# Nanobody substitutions against ribonuclease VapC

The target is ribonuclease VapC from Pseudomonadota.

Target sequence: MLRYMLDTNICIALLKGRAQKLQNRCNEEAAGLCISSITLYELQTGVEKSRMRVKSQALLHALLANLPVTGFDEAAAVHSGEIRGHLEKQGTPIGPCDTLIAGHARSTGLIIVTDNEKEFRRVDGLIVENWLRV

Starting nanobody, numbered sequentially along its chain: QVQLVESGGGLVQAGGSLRLSCAASGFTGRILATAWYRQAPGKEREWVAAIYSRGGLTRYADSVKGRFTISRDNAKNTVYLQMNSLKPEDTAVYYCNVLTDGRGFETDEYWGQGTQVTVSA

Computed backbone of the complex, before any changes:
């Protein structure tokens, strides 16, 4: 049963291999992890911009072999629109892709795992964890 | 023991064709990607083409698009580079490069010894 959605920055940290505690926690929770297709879009963009495209693509494929991609669907879009509208009216917007990821996590009842806690905690009804901080 | 064996290099006249093979054996991890690189004398090694296990994705350097085709025979665990319409500037040592699953979210990288391709004017 899925429980956690990793954001893009957490995935980048995993790809760089610099966070052993993060990797250990991901291994412990492996069956419950996923990423949004929005995160996949962002990671693929990084591959296309990389000087080491072959290695970057292979690393992304290694990540995807262990992390199911959850499709961004109608429910995710509705939640994301509500989040964006609310935050813009308050003058406290978050990044466009972060908004989509937040709506996706909320629409599926998943906990978001991120290093960008301050922004994601602006989203009502979203449980936020940071596995880069003990 | 991991082995990558390139073959199919040689001397060919401009306009001709060669087919390179990269046979892989002894791998314990999953092969994620196989790529060809080339290095001409006095130049840096440059990427030529890649094929990925996920989705059968292929990619080519602009200098070889439309002339080279990368393909895979999974039964033989061999990747081929079909090189058509060869030019003198394609002259180089061609290297097979394999990326496999490593521990965690890492990859392991392996290189072959290279095979010489020489294209005469």
């Amino acid at each position: 049963m899925l429980r956690y959605m990793l954001d893009t920055n957490i995935c980048i940290a995993l790809l760089k291999g610099r966070a052993q505690k993060l990797q250990n926690r991901c291994n412990e929770e492996a069956a419950g992890l996923c990423i949004s297709s929005i995160t996949l879009y962002e990671l693929q963009t990084g591959v296309e911009k990389s000087r080491m495209r072959v290695k970057s693509q292979a690393l992304l494929h290694a990540l995807l072999a262990n992390l199911p991609v959850t499709g961004f669907d109608e429910a995710a879009a509705v939640h994301s629109g509500e989040i964006r509208g609310h935050l813009e009216k308050q003058g406290t917007p978050i990044g466009p892709c972060d908004t989509l990821i937040a709506g996706h996590a909320r629409s599926t009842g998943l906990i978001i795992v991120t290093d960008n806690e301050k922004e994601f905690r602006r989203v009502d009804g979203l449980i936020v964890e940071n596995w880069l901080r003990v | 023991q991991v082995q990558l064996v390139e073959s199919g290099g040689g001397l060919v006249q401009a306009g001709g064709s060669l087919r390179l093979s990269c046979a892989a054996s002894g791998f314990t991890g999953r092969i994620l990607a196989t790529a060809w690189y080339r290095q001409a004398p006095g130049k840096e090694r440059e990427w030529v083409a890649a094929i990925y296990s996920r989705g059968g994705l292929t990619r080519y350097a602009d200098s070889v698009k439309g002339r080279f085709t990368i393909s895979r025979d999974n039964a033989k665990n061999t990747v081929y580079l079909q090189m058509n319409s060869l030019k003198p500037e394609d002259t180089a040592v061609y290297y097979c490069n394999v990326l496999t699953d490593g521990r965690g979210f890492e990859t392991d990288e392996y290189w072959g010894q290279g095979t010489q391709v020489t294209v005469s004017a």

All structures and binding effects described here are computed predictions, not measurements.

## Side chains of CDR2 and CDR3

What does R59W in the binder's CDR2 do? Predicted affinity falls sharply. The arginine forms a salt bridge with target E48, hydrogen-bonds to Q57 and lies against R53 despite their like charges. With tryptophan, no reliable binding arrangement emerges, probably because a bulky, neutral ring cannot supply the charge pairing. We keep R59.

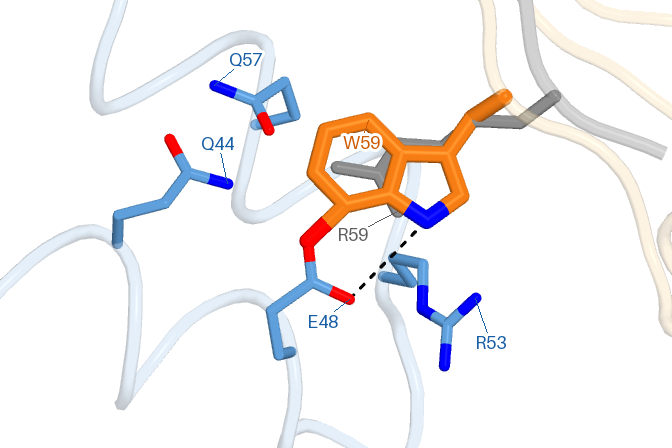
R59W near target Q44, E48, R53 and Q57, with the old side chain gray, the new one orange and target residues blue. Here and below, any dashes link polar atoms that lie close in one sampled model; the discussion ignores those that don't recur across predictions.

How about F105L in CDR3? Predicted affinity rises, making this the best design so far. Phenylalanine touches target L14, Q23, L63 and N66. Leucine keeps L14 and L63 and trades the polar neighbours for A62, which suggests a better fit to this hydrophobic patch. The gain comes even though binder R59 loses its contacts with target R53 and Q57.

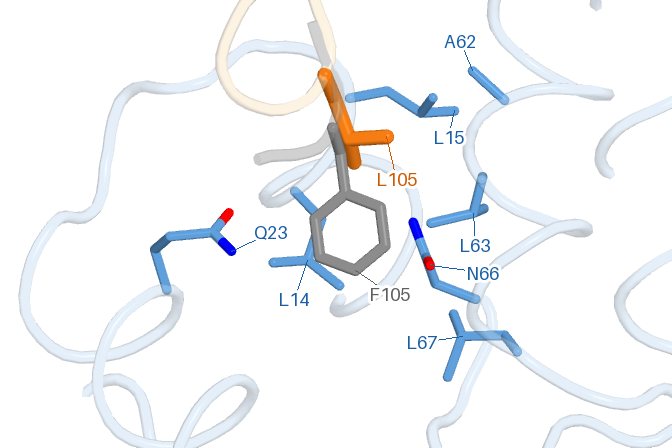
F105L among target L14, L15, Q23, A62, L63 and N66.

With L105 in place, what follows from G29S and R30K in CDR1, G55D in CDR2 and T107L in CDR3? The combination is predicted to be harmful, and we leave it behind. The binder docks differently. Its D55 gains a hydrogen bond to target N66, and L107 meets target L59 as threonine does. Binder position 30 trades a faint contact with target A65 for faint ones with K16 and G17, while position 29 stays uninvolved. No single substitution can be blamed.

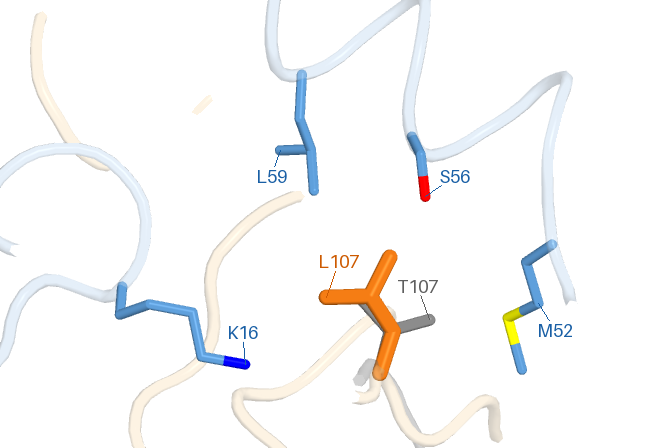
T107L near target K16, M52, S56 and L59, with the old binder laid onto the new pose.

What happens with R54Y alone, in CDR2? Predicted affinity drops steeply, so R54 stays for this step. Arginine and tyrosine both rest against target H61 and L64. The substitution removes a positive charge and adds a rigid ring, but the contacts do not explain the loss.

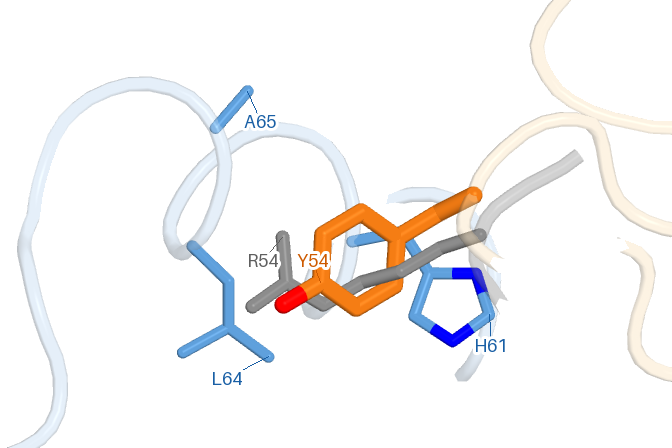
R54Y beside target H61, L64 and A65.

## The surface around target V54 and A58

How does the binder fare with L32Y in CDR1 plus L99E and L105F in CDR3? This set is predicted to be very harmful and is dropped. The model can no longer place the binder with confidence. Beforehand, binder L32 covers target A58 and A62, L99 covers V54, K55 and A58, and L105 sits by L14, A62 and L63. Since the starting design docks with F105, suspicion falls on the larger ring at 32 or the charge at 99.

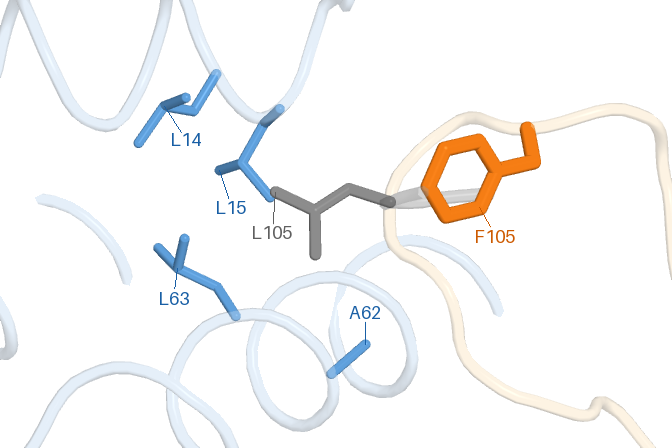
L105F near target L14, L15, A62 and L63, with the variant laid onto the earlier design's pose.

What if L32Y comes with L57H, R59Y and L105M instead? Predicted affinity falls a long way, and none of these is kept. The complex has no dependable structure. Besides altering the leucines at 32 and 105, this step replaces binder L57, which leans on target Q57, and removes the salt bridge to target E48. Losing R59 is a plausible cause, given the tryptophan result, but it is not isolated here.

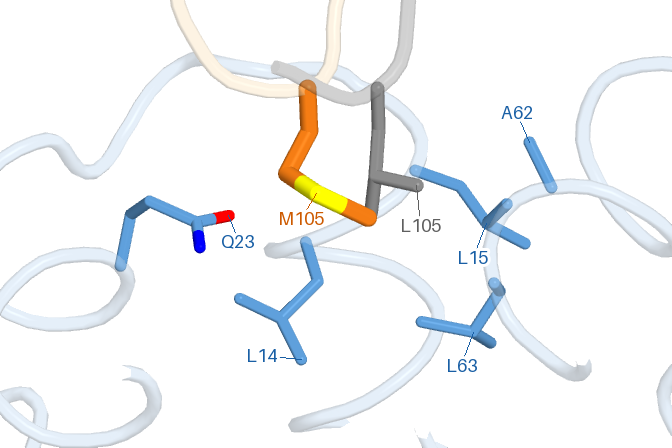
L105M near target L14, L15, Q23, A62 and L63.

What does L99S do by itself? It is predicted to be severely harmful, so leucine remains. Binder L99 spans target V54, K55 and A58, whereas the serine variant finds no convincing way to dock. Serine is short and polar, and it probably leaves uncovered a surface that needs a substantial hydrophobic partner.

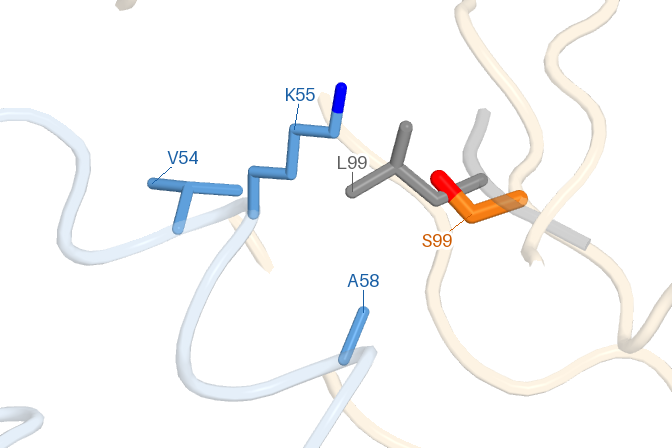
L99S opposite target V54, K55 and A58.

## The loops facing target L59 to L64

What comes of combining R54Y, G55D and T107I? Predicted affinity rises, and all three enter the best design so far. Binder Y54 retains target H61 and L64, and D55 grazes H61, where glycine has no stable contact. I107 adds target A58 to the L59 contact that threonine makes, while binder L57 loosens from target Q57.

Replacing threonine's hydroxyl with hydrocarbon plausibly suits A58 and L59, although this step cannot assign credit. Notice that R54Y alone is predicted to be very harmful, so its effect has to be judged together with the accompanying substitutions.

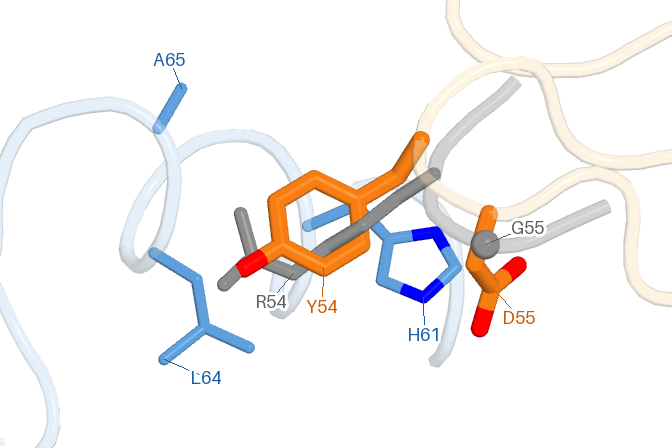
R54Y and G55D beside target H61, L64 and A65.

Where do S53T in CDR2 and D101L, G102I and E106K in CDR3 take us? Together they are predicted to be helpful, and this becomes the best design so far. Only L101 gains a lasting contact, with target A62, and binder L99 gives up target A58. Positions 53, 102 and 106 have no regular partner before or after. Leucine should suit an alanine surface better than aspartate does, but changes in loop shape or overall charge could also contribute.

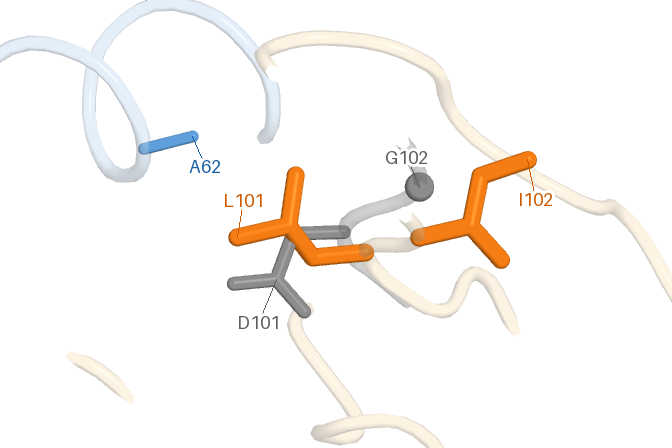
D101L and G102I near target A62.

Now, what about D55Y? Predicted affinity falls, and D55 is retained. Where aspartate only brushes target H61, tyrosine reaches L40 and L64. Binder Y54 also gains target A65, and binder L57 and R59 regain target Q57, but binder A35 in CDR1 loses target V54. Perhaps the ring draws the binder away from V54. A wider set of contacts does not guarantee tighter predicted binding.

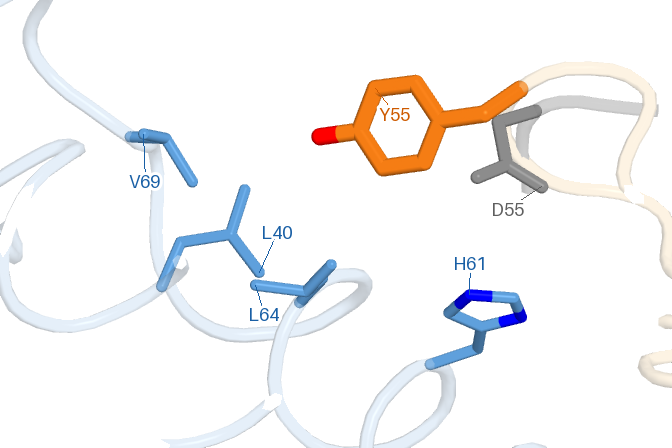
D55Y near target L40, H61, L64 and V69, with the old binder laid onto the new pose.

## Across the target's helical face

How does D55Y behave alongside Y52F, L99V and L105K? The group is predicted to be strongly harmful and is discarded. Binder F52 preserves tyrosine's contacts with target V54, Q57 and H61, Y55 meets L40, and binder L57 recovers Q57. However, V99 exchanges target V54 and K55 for A58, which binder I107 loses. K105 abandons target L14, L15, A62 and L63 for a hydrogen bond to N27. Vacating that hydrophobic patch is a likely part of the cost.

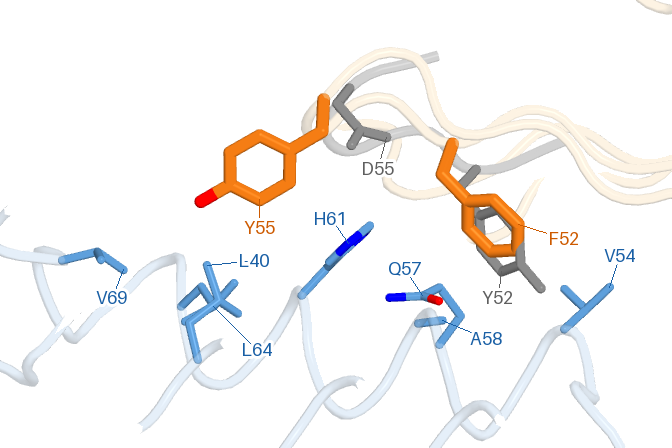
Y52F and D55Y near target L40, V54, Q57, H61 and L64.

What do the tyrosines of R59Y, L105Y and I107Y bring? They bring a large fall in predicted affinity, and we keep none. Binder Y59 merely skims target R53, with no salt bridge to E48. Y105 extends toward target Q23, C26 and N66, and Y107 spreads over L15, L59 and A62.

The binder shifts, gaining contact between its Y52 and target A58, and a backbone hydrogen bond from its G104 to target N66. Meanwhile its L32, A35 and Y54 lose target A58, V54 and L64, respectively. The rings may be displacing a well-fitted surface.

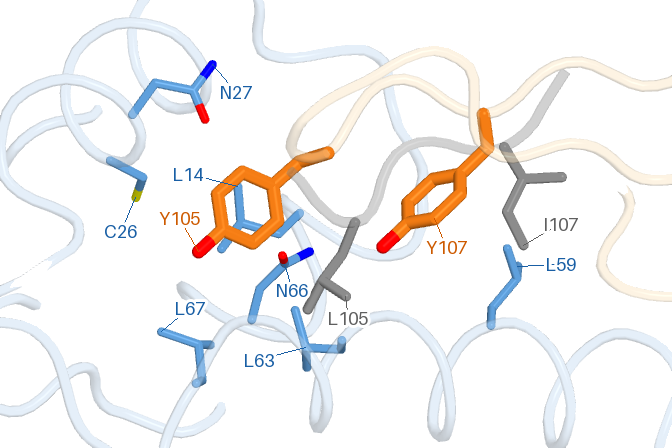
L105Y and I107Y near target L14, C26, L59, L63 and N66, with the old binder laid onto the new pose.

What is the effect of L32K in CDR1? Predicted affinity falls, so L32 stays. Leucine sits firmly against target A58, while lysine hardly reaches it, and a new contact between binder I107 and target K55 does not compensate. Alanine's methyl group offers nothing to a charged amine, which may explain the preference for leucine.

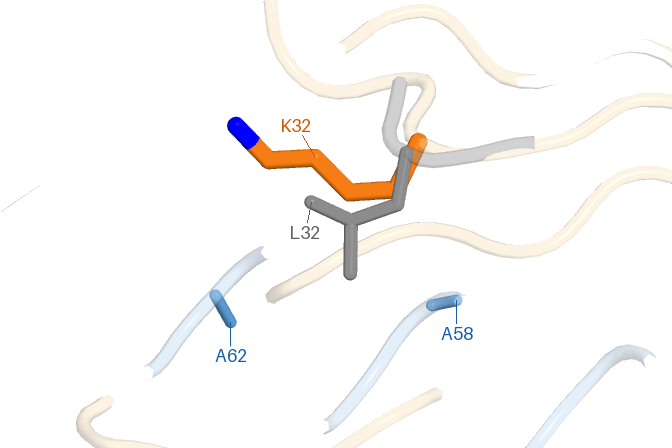
L32K opposite target A58 and A62.

How do A35Q, Y52V, L57E and R59N work out together? They are predicted to be highly harmful and are set aside. No trustworthy complex is modelled. Glutamine may crowd target V54 where alanine fits, valine lacks tyrosine's reach across V54, Q57 and H61, and asparagine cannot form the salt bridge with E48. Glutamate adds a charge where leucine lightly touches target Q57. These possible costs cannot be separated.

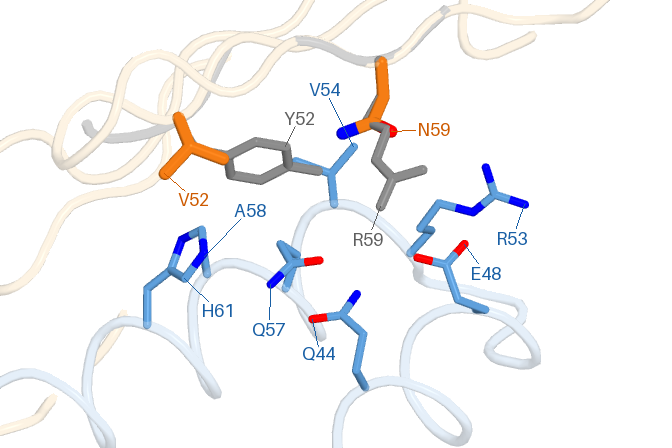
Y52V and R59N near target E48, V54, Q57 and H61, with the variant laid onto the earlier design's pose.

And Y54T, R59T, L101A and L105M? Predicted affinity falls far below that of the best design so far, which stands. Binder T54 loses target L64 and only grazes H61, T59 loses E48, and A101 loses A62. The shorter side chains apparently cannot reach their partners. M105 stays on the hydrophobic patch, exchanging target L14 for L59, and a new hydrogen bond from binder D55 to target H61 is not enough to make up the difference.

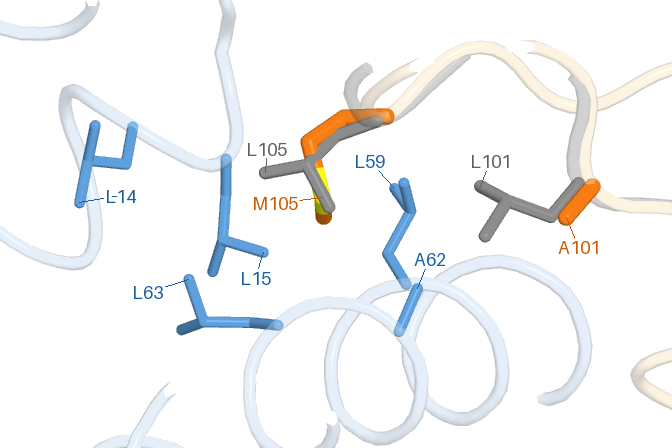
L105M and L101A near target L14, L15, L59, A62 and L63.

What should we expect from L32E, Y54A, L105I and I107F? A steep decline in predicted affinity rules this set out. Binder E32 leaves target A58, and A54 keeps H61 but not L64. I105 touches target L15 and L59 while losing L14, A62 and L63, and binder L101 also loses A62. F107 holds isoleucine's partners, A58 and L59. Binder D55 hydrogen-bonds to target H61 and framework W47 gains target R53, but the lost hydrophobic coverage seems to matter more.

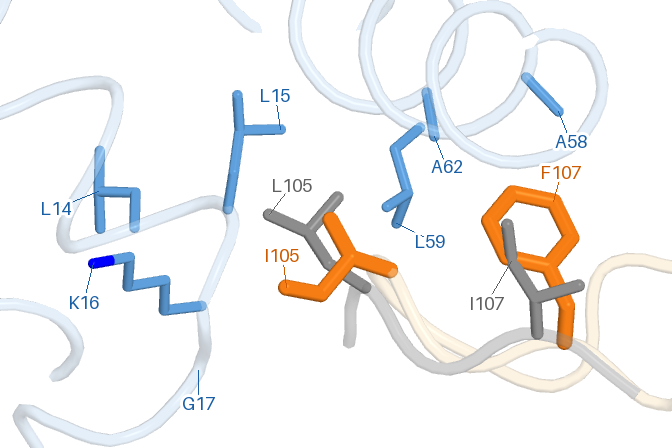
L105I and I107F near target L14, L15, A58, L59 and A62.

What happens under A50V, Y52G, Y54K and L101R? The result is predicted to be very harmful and is not carried forward. The binder adopts another orientation. Its position 50 moves from target V54 to H61 and A65, G52 makes only faint contact with A65 and N66, and K54 has no stable partner. R101 trades target A62 for a hydrogen bond to the backbone of L14. Removing both tyrosine rings may deprive CDR2 of the surface that positions it.

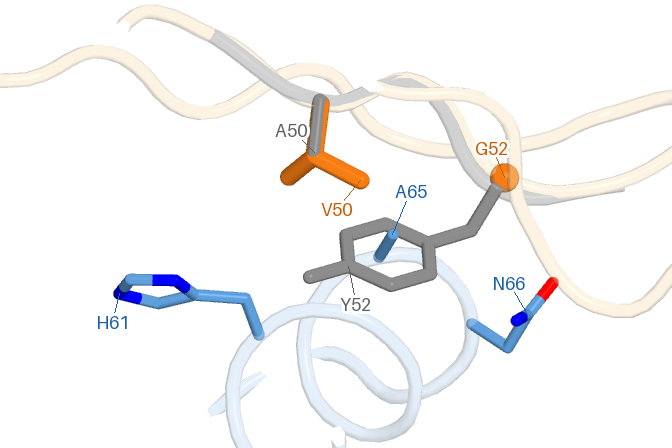
Y52G and A50V near target H61, A65 and N66, with the old binder laid onto the new pose.

What about the smaller side chains of A50G, L57G and I107V? Predicted affinity falls, and the best design so far is unchanged. Binder G50 loses target V54, as does binder A35. G57 gives up a light touch on target Q57, and V107 keeps L59 but loses A58. Even single methyl groups may matter here, though their individual effects are unresolved.

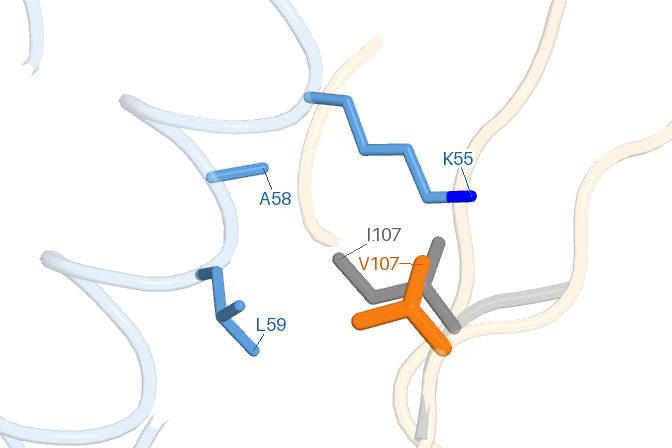
I107V beside target K55, A58 and L59.

## What VapC wants from a binder

The best design overall carries S53T, R54Y, G55D, D101L, G102I, F105L, E106K and T107I. Its predicted affinity is far above that of the start, and its interface is modelled with confidence.

Final sequence: QVQLVESGGGLVQAGGSLRLSCAASGFTGRILATAWYRQAPGKEREWVAAIYTYDGLTRYADSVKGRFTISRDNAKNTVYLQMNSLKPEDTAVYYCNVLTLIRGLKIDEYWGQGTQVTVSA

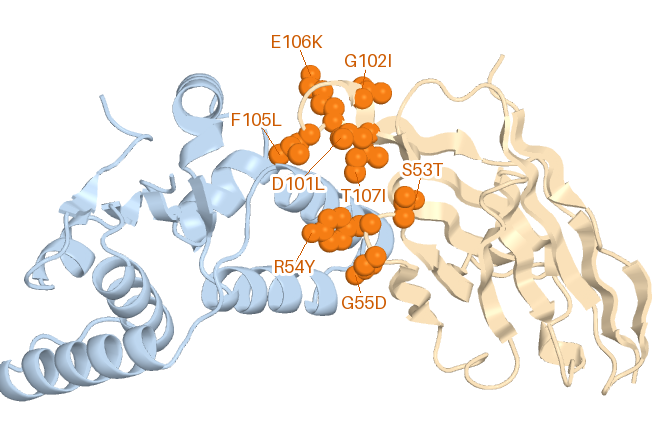
The final complex, with the target pale blue, the binder pale orange and side chains that differ from the start shown as orange spheres.

The predictions favor close hydrophobic coverage of the target's helices, with a salt bridge between binder R59 and target E48. Binder A35, W47, A50, Y52 and L99 gather around target V54. The binder's L32 covers target A58, its L101 covers A62, its I107 covers A58 and L59, and its L105 fits among L14, L15, A62 and L63.

Single substitutions give the clearest guidance. They favor arginine over tryptophan at binder position 59, leucine over serine at 99, leucine over lysine at 32, leucine over phenylalanine at 105, and aspartate over tyrosine at 55. Support for L101 and I107 comes only from combinations, and Y54, against target H61 and L64, is favored only in the company of D55 and I107.

The predictions argue against replacing R59, putting charged or small polar residues at the hydrophobic contacts, and stripping the CDR2 rings. They also discourage bulk that gains peripheral contacts while loosening the hold on target V54 and A58.